# Substitutions in an antibody Fv against nucleoside 2-deoxyribosyltransferase

The surface covered by this antibody Fv lay on nucleoside 2-deoxyribosyltransferase from the TACK group. It ran from the end of a helix, with tyrosines, a leucine and exposed backbone, across a glycine-containing loop to a charged patch beside the N-terminus.

Target sequence: MKLIVCGPIAYGKIQEIKELQRILKEKGFEVIDQFQEKKVDYSSIEDFRGKKRLAEKIVRNDLKFIEKCDVVVAICDKPSFGTAMEIYYAKGLGKKVIVLNETAQRSPWPIAFADQIVKNKEELIKALLKLGS

Starting design: VH: QVQLVQSGAEVKKPGSSVKVSCKASGGTSDNKIISWVRQAPGQGLEYLGWINLVPGFTKYNEKFKGRVTITADKSTSTAYMELSSLRSEDTAVYYCARMGLLILKAKEGDYWGQGTMVTVSS VL: DVVMTQSPLSLPVTLGQPASISCRSSQSLLHSKDNNLLYWFQQRPGQSPRRLIYKASNRDSGVPDRFSGSGSGTDFTLKISRVEAEDVGVYYCMQSIEEPYTFGQGTKLEIK

Structure prediction before any mutation:
Amino acid sequence: MKLIVCGPIAYGKIQEIKELQRILKEKGFEVIDQFQEKKVDYSSIEDFRGKKRLAEKIVRNDLKFIEKCDVVVAICDKPSFGTAMEIYYAKGLGKKVIVLNETAQRSPWPIAFADQIVKNKEELIKALLKLGS
Amino acid sequence: QVQLVQSGAEVKKPGSSVKVSCKASGGTSDNKIISWVRQAPGQGLEYLGWINLVPGFTKYNEKFKGRVTITADKSTSTAYMELSSLRSEDTAVYYCARMGLLILKAKEGDYWGQGTMVTVSS
Amino acid sequence: DVVMTQSPLSLPVTLGQPASISCRSSQSLLHSKDNNLLYWFQQRPGQSPRRLIYKASNRDSGVPDRFSGSGSGTDFTLKISRVEAEDVGVYYCMQSIEEPYTFGQGTKLEIK
Repeated sequence: MKLIVCGPIAYGKIQEIKELQRILKEKGFEVIDQFQEKKVDYSSIEDFRGKKRLAEKIVRNDLKFIEKCDVVVAICDKPSFGTAMEIYYAKGLGKKVIVLNETAQRSPWPIAFADQIVKNKEELIKALLKLGS
Repeated sequence: QVQLVQSGAEVKKPGSSVKVSCKASGGTSDNKIISWVRQAPGQGLEYLGWINLVPGFTKYNEKFKGRVTITADKSTSTAYMELSSLRSEDTAVYYCARMGLLILKAKEGDYWGQGTMVTVSS
Repeated sequence: DVVMTQSPLSLPVTLGQPASISCRSSQSLLHSKDNNLLYWFQQRPGQSPRRLIYKASNRDSGVPDRFSGSGSGTDFTLKISRVEAEDVGVYYCMQSIEEPYTFGQGTKLEIK
């Protein structure tokens, strides 16, 4: 069972994704590290206007990681266009989507597409262990 | 239990189009992926593509992308496969199937339609 | 495309004897630890295909235990420990690691 952790990456939020990846790996889960295979660190790019070819390459590569996973763990405490599109793509592929919301969720979109919604990392790990059994 | 029922056999002329239907019923799985596979007489199986009935997401074998269109009607749980610009080489039995290829849903098994013979002759 | 190669293509077998079918892929089918995206299908004469084995070694519900799958990576085997008359048909391996999904050429099993 291959996991991918999706979430906002701008404004330092990438570290929340990396921390959750580390926690899940320590619990014995197989986790895709989509950041370790990238040649370009685009998390520091502040403006993609005028960079369409680069944006297209980044998005295609990110969607390839979604294609290779079995479960998307989506961090949805902050809005992200990329996370929302990755959730939609994963659902279209028939992948399992678990939404992690540690805070109140005002948007219906991640809720409507989620197969499961968990409120903290403890609930997340429990849900993943049940899927893996 | 899942049941897939396909439309009846068709005889078509070269250059025309055919549209095969596949109605899904039964089952408790949220797996709504319908695959399309064909088999020419005396030949093996060839994968055409698939559709997820909800939300209607599709993938095609690129060999057929210019000629094959896979669609769905979510309200009737029906998938359609349309093949255009027919040639004699397209004579085959066309199957729809839920093949159970997703790793987390594979144990739910597979289910196949009865097949639809499409004959392309002048 | 991933090329799937079966051997033999024709397999005459005496009733009650074992049968073995090989399938080789042009690239690894290993998705994750112990999960190979390799499937075996049976097609009896005049019938639709039916899945026997998923993820290389798991029998589907209702498949007799005389059928077993094994292998990993690029080399896979379907075995029938004791062939019965109802086992006549064509057997296909299939991969789902990369689209388009592809089948082997098929192995026609016949009773001698």

Residues were numbered sequentially along each chain, and those marked heavy or light belonged to the antibody. All structures were computed predictions, and every effect was calculated at the modelled interface rather than measured.

In the starting model, CDR-H2 covered the helix end. Heavy Trp50, Pro55 and Phe57 lay against target Tyr88, Tyr89, Gly92 and Leu93, while heavy Asn52 hydrogen-bonded to the backbone of target Lys91 and Gly92. In CDR-H3, heavy Leu102, Ile103 and Leu104 reached target Gly94, Asp70 and Met1. In CDR-L1, light His31 and Lys33 made hydrogen bonds with target Lys2, Asp70 and Glu30.

## 1. Heavy p.Phe57Glu + light p.Ser32Ile

This double mutant gave a large predicted loss and was dropped. Heavy Phe57 had rested against target Tyr89 and Gly92, while light Ser32 had only grazed target Met1, Lys2 and Glu30. The mutant could not be placed reliably on the target, so its contacts were unknown. Putting a carboxylate where an aromatic ring had sat was a plausible cause, but the two substitutions could not be separated.

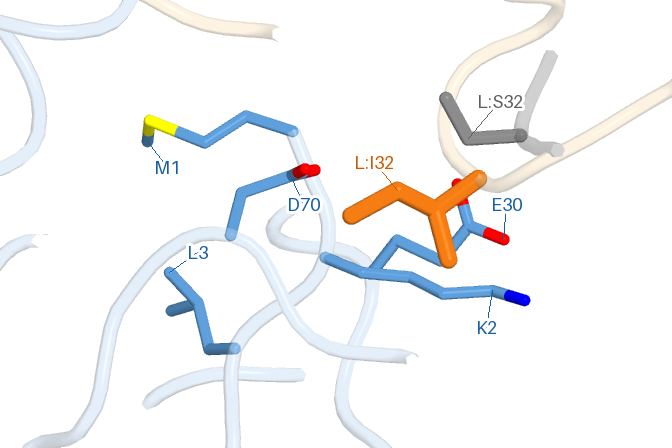
Light p.Ser32Ile is laid onto the earlier pose near target Met1, Lys2 and Glu30, with the old side chain gray, the new one orange and target residues blue. These views use one predicted model apiece and draw its polar contacts as dashes; only those that persist from model to model count as bonds in the text.

## 2. Heavy p.Asp30Gly

Predicted affinity was essentially unchanged, and the starting design remained the parent sequence. Heavy Asp30, in CDR-H1, had sat near the like charge of target Asp115. Glycine made no lasting contact, and light His31 settled against target Lys2. The apparent repulsion therefore seemed to cost little.

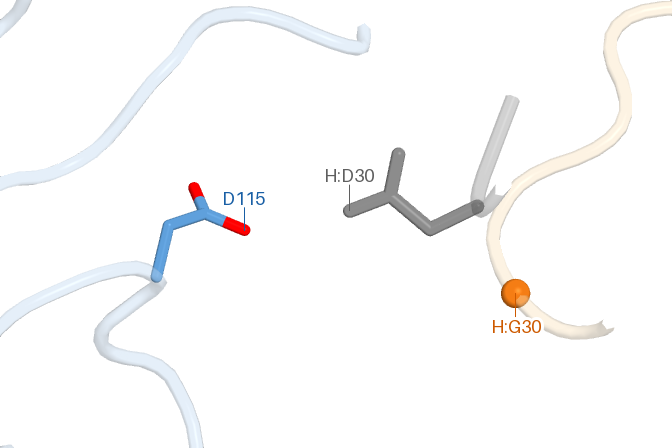
Heavy p.Asp30Gly is shown with target Asp115.

## 3. Heavy p.Lys105Tyr

Predicted affinity rose, and this mutant became the parent sequence. In CDR-H3, heavy Lys105 had merely brushed target Gly94, whereas the tyrosine hydrogen-bonded to target Lys96. That lysine also gained a salt bridge with heavy Asp30 and contact with heavy Leu104, and light His31 leaned on target Lys2. Exchanging a positive charge for a neutral hydrogen-bonding ring probably made this part of the antibody a better partner for target Lys96.

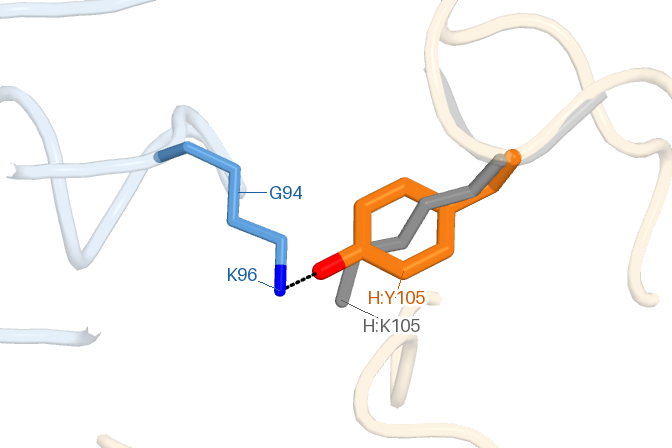
Heavy p.Lys105Tyr is shown with target Gly94 and Lys96.

## 4. Heavy p.Ile33Pro

The mutant was predicted to bind much more weakly and was set aside. Heavy Ile33, in CDR-H1, had made only glancing contact with target Leu93 and Gly94, and proline made none that persisted. Elsewhere, heavy Asp30 and Tyr105 both lost their bonds to target Lys96, and heavy Asp30 no longer lay near target Asp115. Proline restricts the backbone and lacks an amide hydrogen, so it may have distorted the support for the neighboring loops.

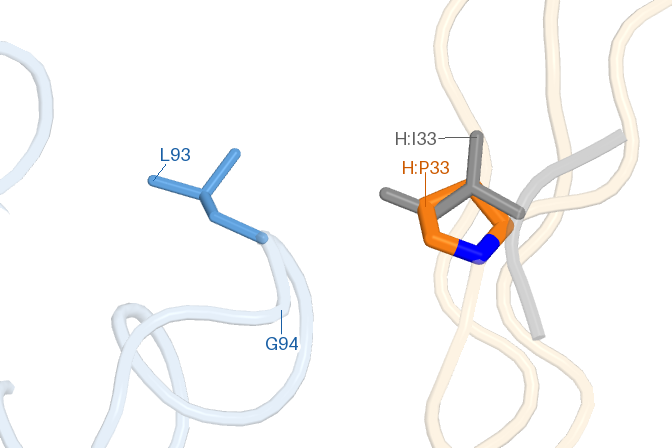
Heavy p.Ile33Pro is shown with target Leu93 and Gly94.

## 5. Heavy p.Pro55Phe

The predicted effect was positive, and the substitution joined heavy Tyr105 in the parent sequence. Proline in CDR-H2 had touched target Tyr88 and Gly92. Phenylalanine kept both and extended to target Lys91 and Phe113. Heavy Phe57 traded contact with target Leu93 for Tyr88, and heavy Tyr105 lost its hydrogen bond to target Lys96. Broader nonpolar coverage of the helix apparently outweighed what was given up.

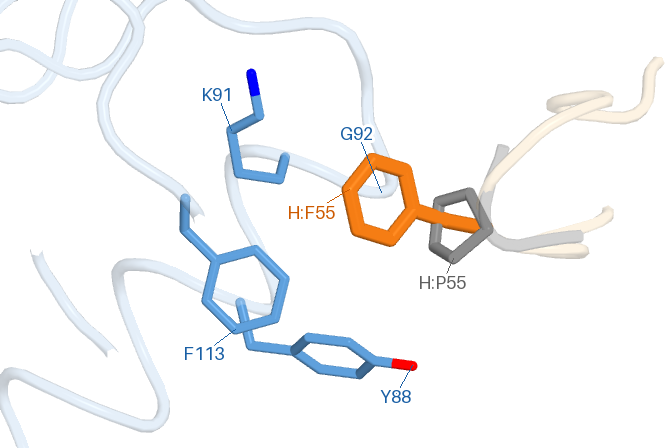
Heavy p.Pro55Phe is shown with target Tyr88, Lys91, Gly92 and Phe113.

## 6. Light p.Leu37Gly

Predicted affinity fell, so the leucine stayed. Neither residue at this CDR-L1 position made sustained contact with the target. Even so, heavy Ile103 came away from target Asp70, heavy Asp30 was no longer near target Asp115, and heavy Tyr105 gained a hydrogen bond to the backbone of target Gly94. The leucine may have braced the binding loops from within the antibody, a role that glycine, with no side chain, would fill poorly.

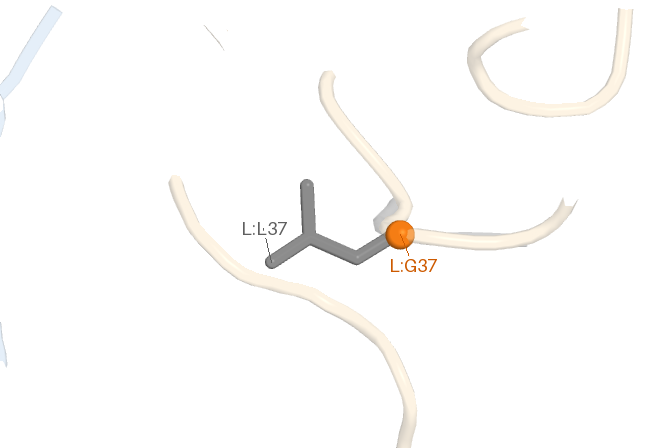
Light p.Leu37Gly is shown with no target residue close enough to be drawn.

## 7. Heavy p.Leu102Glu

This substitution brought a predicted loss and was not kept. Heavy Leu102, in CDR-H3, had lain over target Gly94. Glutamate gave up that contact and put a negative charge near target Asp70. Lost nonpolar contact and charge repulsion probably both contributed.

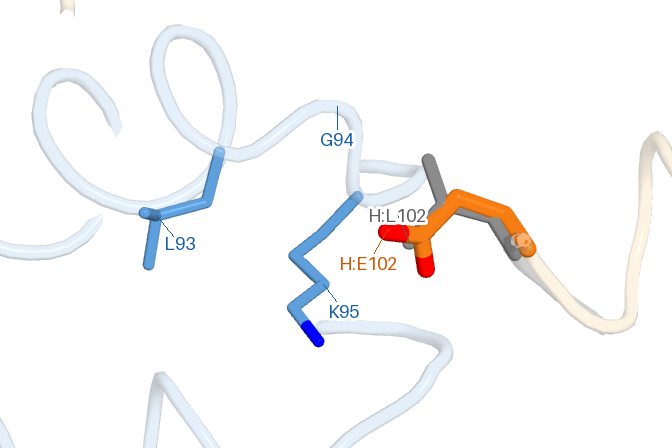
Heavy p.Leu102Glu is shown with target Leu93, Gly94 and Lys95.

## 8. Heavy p.Phe55Leu + heavy p.Leu104Val

The predicted effect of the pair was neutral, and the parent sequence was retained. Heavy Leu55 reached the same target residues as phenylalanine had. The shorter heavy Val104 kept target Lys96 but lost Met1 and Asp70. Heavy Ile33 gained contact with target Gly94 and heavy Lys107 hydrogen-bonded to the backbone of target Ser133, while the salt bridge from heavy Asp30 to target Lys96 disappeared. Either both substitutions mattered little or their effects cancelled.

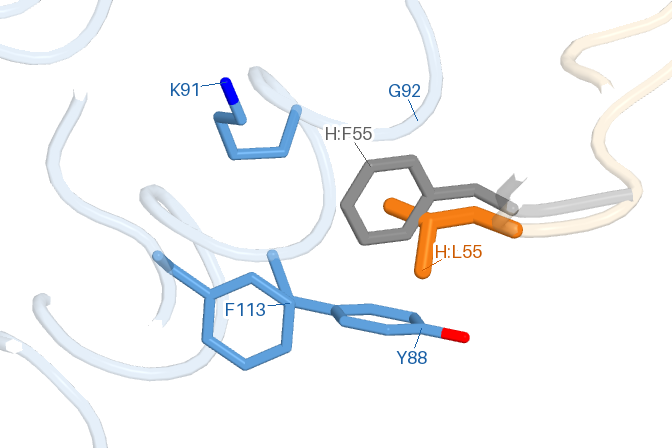
Heavy p.Phe55Leu is shown with target Tyr88, Lys91, Gly92 and Phe113.

## 9. Light p.Asp34Asn

The mutant was predicted to bind about as tightly as the parent sequence and was not adopted. Neither aspartate nor asparagine at this CDR-L1 position engaged the target consistently, which fitted the indifference to removing the charge.

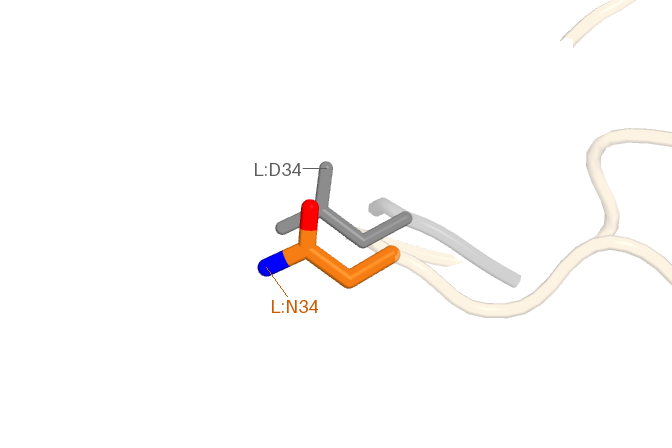
Light p.Asp34Asn is shown with no target residue near enough to appear.

## 10. Heavy p.Phe57Ile

Predicted affinity fell sharply, and phenylalanine was retained. Its ring had spanned target Tyr88, Tyr89 and Gly92, but isoleucine reached only the glycine. A salt bridge gained between heavy Lys59 and target Glu67 did not compensate. Since isoleucine is also hydrophobic, the size and flat face of the ring were probably what suited the tyrosines. This also fitted mutant 1, which had lacked the same ring.

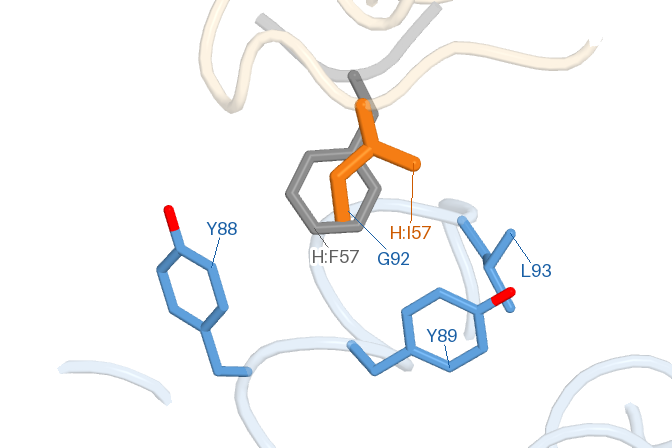
Heavy p.Phe57Ile is shown with target Tyr88, Tyr89, Gly92 and Leu93.

## 11. Heavy p.Val54Asp + heavy p.Phe55Leu

This mutant was predicted to bind more tightly, and both substitutions entered the parent sequence. Heavy position 54, in CDR-H2, had no stable target contact as either valine or aspartate. Heavy Leu55 kept target Tyr88, Lys91 and Gly92 but not Phe113, and heavy Lys107 gained a hydrogen bond to the backbone of target Ser133. That bond had also appeared in the neutral mutant 8, so the contacts did not explain the gain, and this mutant alone could not assign it to either substitution.

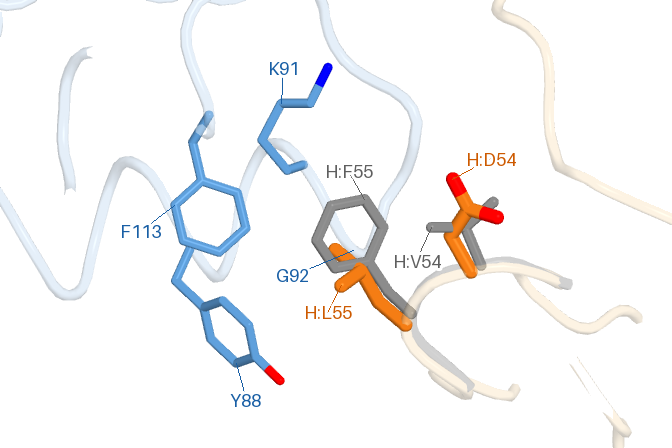
Heavy p.Val54Asp + heavy p.Phe55Leu are shown with target Tyr88, Lys91, Gly92 and Phe113.

## 12. Heavy p.Leu104Val

Predicted affinity held level, and leucine was kept. Valine again retained target Lys96 while losing Met1 and Asp70, and heavy Leu55 picked up target Phe113. The longer reach of heavy Leu104 thus seemed dispensable. This mutant differed from mutant 8 only by heavy Asp54 yet matched a better parent sequence, an indirect hint that the aspartate had contributed in mutant 11.

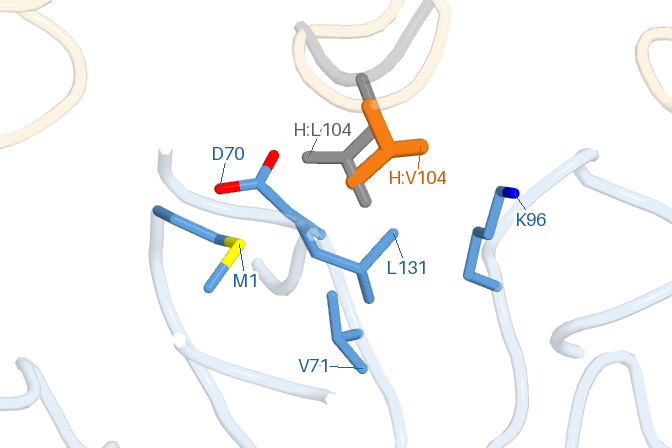
Heavy p.Leu104Val is shown with target Met1, Asp70, Val71, Lys96 and Leu131.

## 13. Light p.Asn36Asp

No appreciable change in affinity was predicted, and the parent sequence stood. This CDR-L1 residue had no regular partner on the target before or after, so the added negative charge apparently had little to attract or repel.

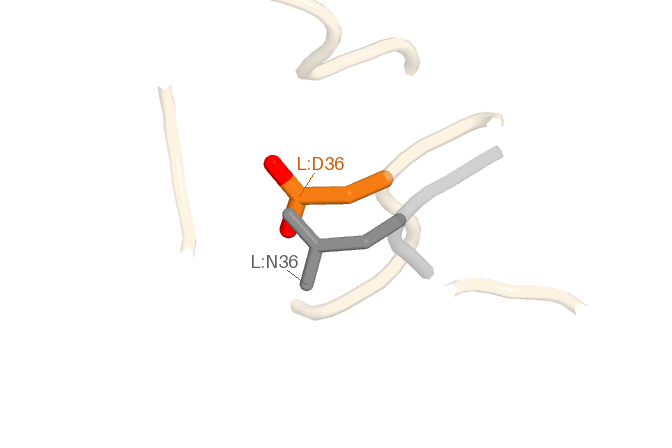
Light p.Asn36Asp is shown with no target residue within drawing range.

## 14. Heavy p.Asp30Gly

On the current parent sequence, this substitution again had a neutral predicted effect and was not carried forward. Unlike in mutant 2, glycine removed a salt bridge to target Lys96 as well as the proximity to target Asp115. Heavy Leu55 also gained contact with target Phe113. The attraction and repulsion may have roughly balanced, although the two neutral results together suggested that neither was strong.

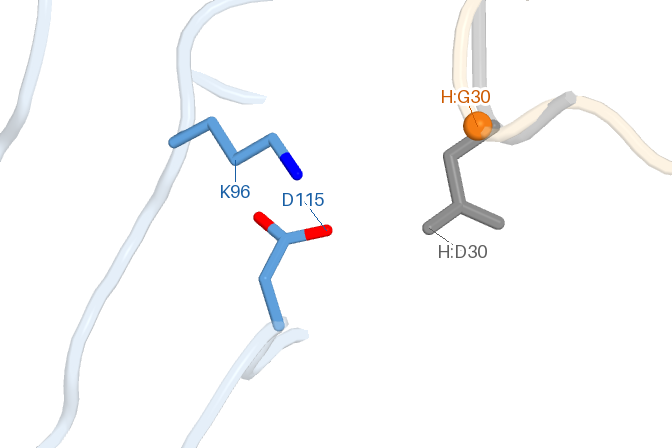
Heavy p.Asp30Gly is shown with target Lys96 and Asp115.

## 15. Heavy p.Leu55Tyr

Predicted affinity was about the same, so leucine remained. Tyrosine added target Phe113 to the contacts with Tyr88, Lys91 and Gly92. Heavy Tyr105 regained its hydrogen bond to target Lys96, but heavy Lys107 lost its bond to target Ser133 and light Ser32 came away from target Lys2. Heavy position 55 appeared to accept several bulky side chains, with no clear advantage for an aromatic ring.

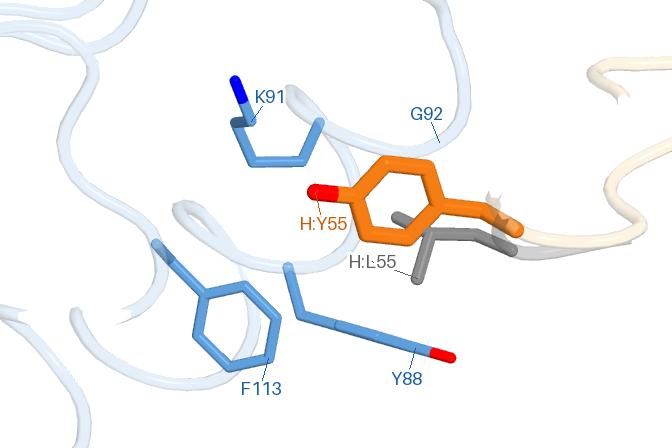
Heavy p.Leu55Tyr is shown with target Tyr88, Lys91, Gly92 and Phe113.

## The final design and the target's preferences

The best design was mutant 11, with a far higher predicted affinity than the start. Relative to the starting design, it carried heavy p.Val54Asp + p.Pro55Leu + p.Lys105Tyr and an unchanged light chain. Its interface was modelled with confidence.

Final design: VH: QVQLVQSGAEVKKPGSSVKVSCKASGGTSDNKIISWVRQAPGQGLEYLGWINLDLGFTKYNEKFKGRVTITADKSTSTAYMELSSLRSEDTAVYYCARMGLLILYAKEGDYWGQGTMVTVSS VL: DVVMTQSPLSLPVTLGQPASISCRSSQSLLHSKDNNLLYWFQQRPGQSPRRLIYKASNRDSGVPDRFSGSGSGTDFTLKISRVEAEDVGVYYCMQSIEEPYTFGQGTKLEIK

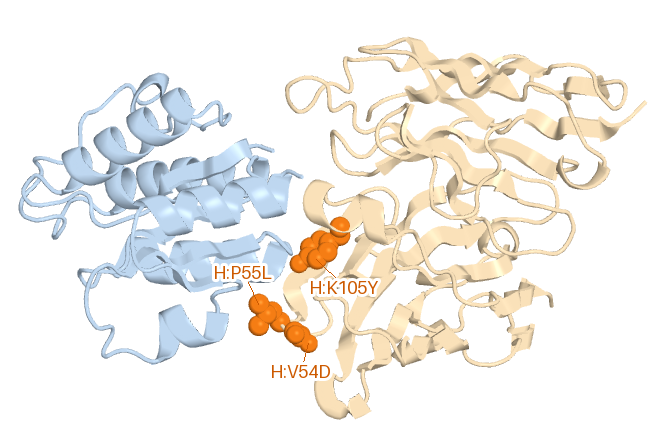
The whole final complex is shown with the target pale blue, the antibody pale orange and the side chains that differ from the start as orange spheres.

The predictions favored broad nonpolar coverage of the target helix around Tyr88, Tyr89 and Gly92. That meant phenylalanine at heavy 57 and a bulky residue at heavy 55, where leucine, phenylalanine and tyrosine all served. In CDR-H3, they favored leucine at heavy 102 over target Gly94 and tyrosine rather than lysine at heavy 105, which in the final model rested against target Lys96 without its earlier hydrogen bond. Heavy 104 accepted leucine or valine. Aspartate at heavy 54 had only indirect support.

The final interface also included heavy Trp50 against target Leu93, heavy Ile103 against target Asp70, and hydrogen bonds from heavy Asn52, heavy Lys107, light His31 and light Lys33. None of these positions was varied, so their requirements remained untested.

Charge changes at heavy 30, light 34 and light 36 made little predicted difference. The predictions argued against removing the ring at heavy 57, placing an acid at heavy 102 near target Asp70, and introducing proline at heavy 33 or glycine at light 37, where residues with little or no target contact probably held the binding loops in shape.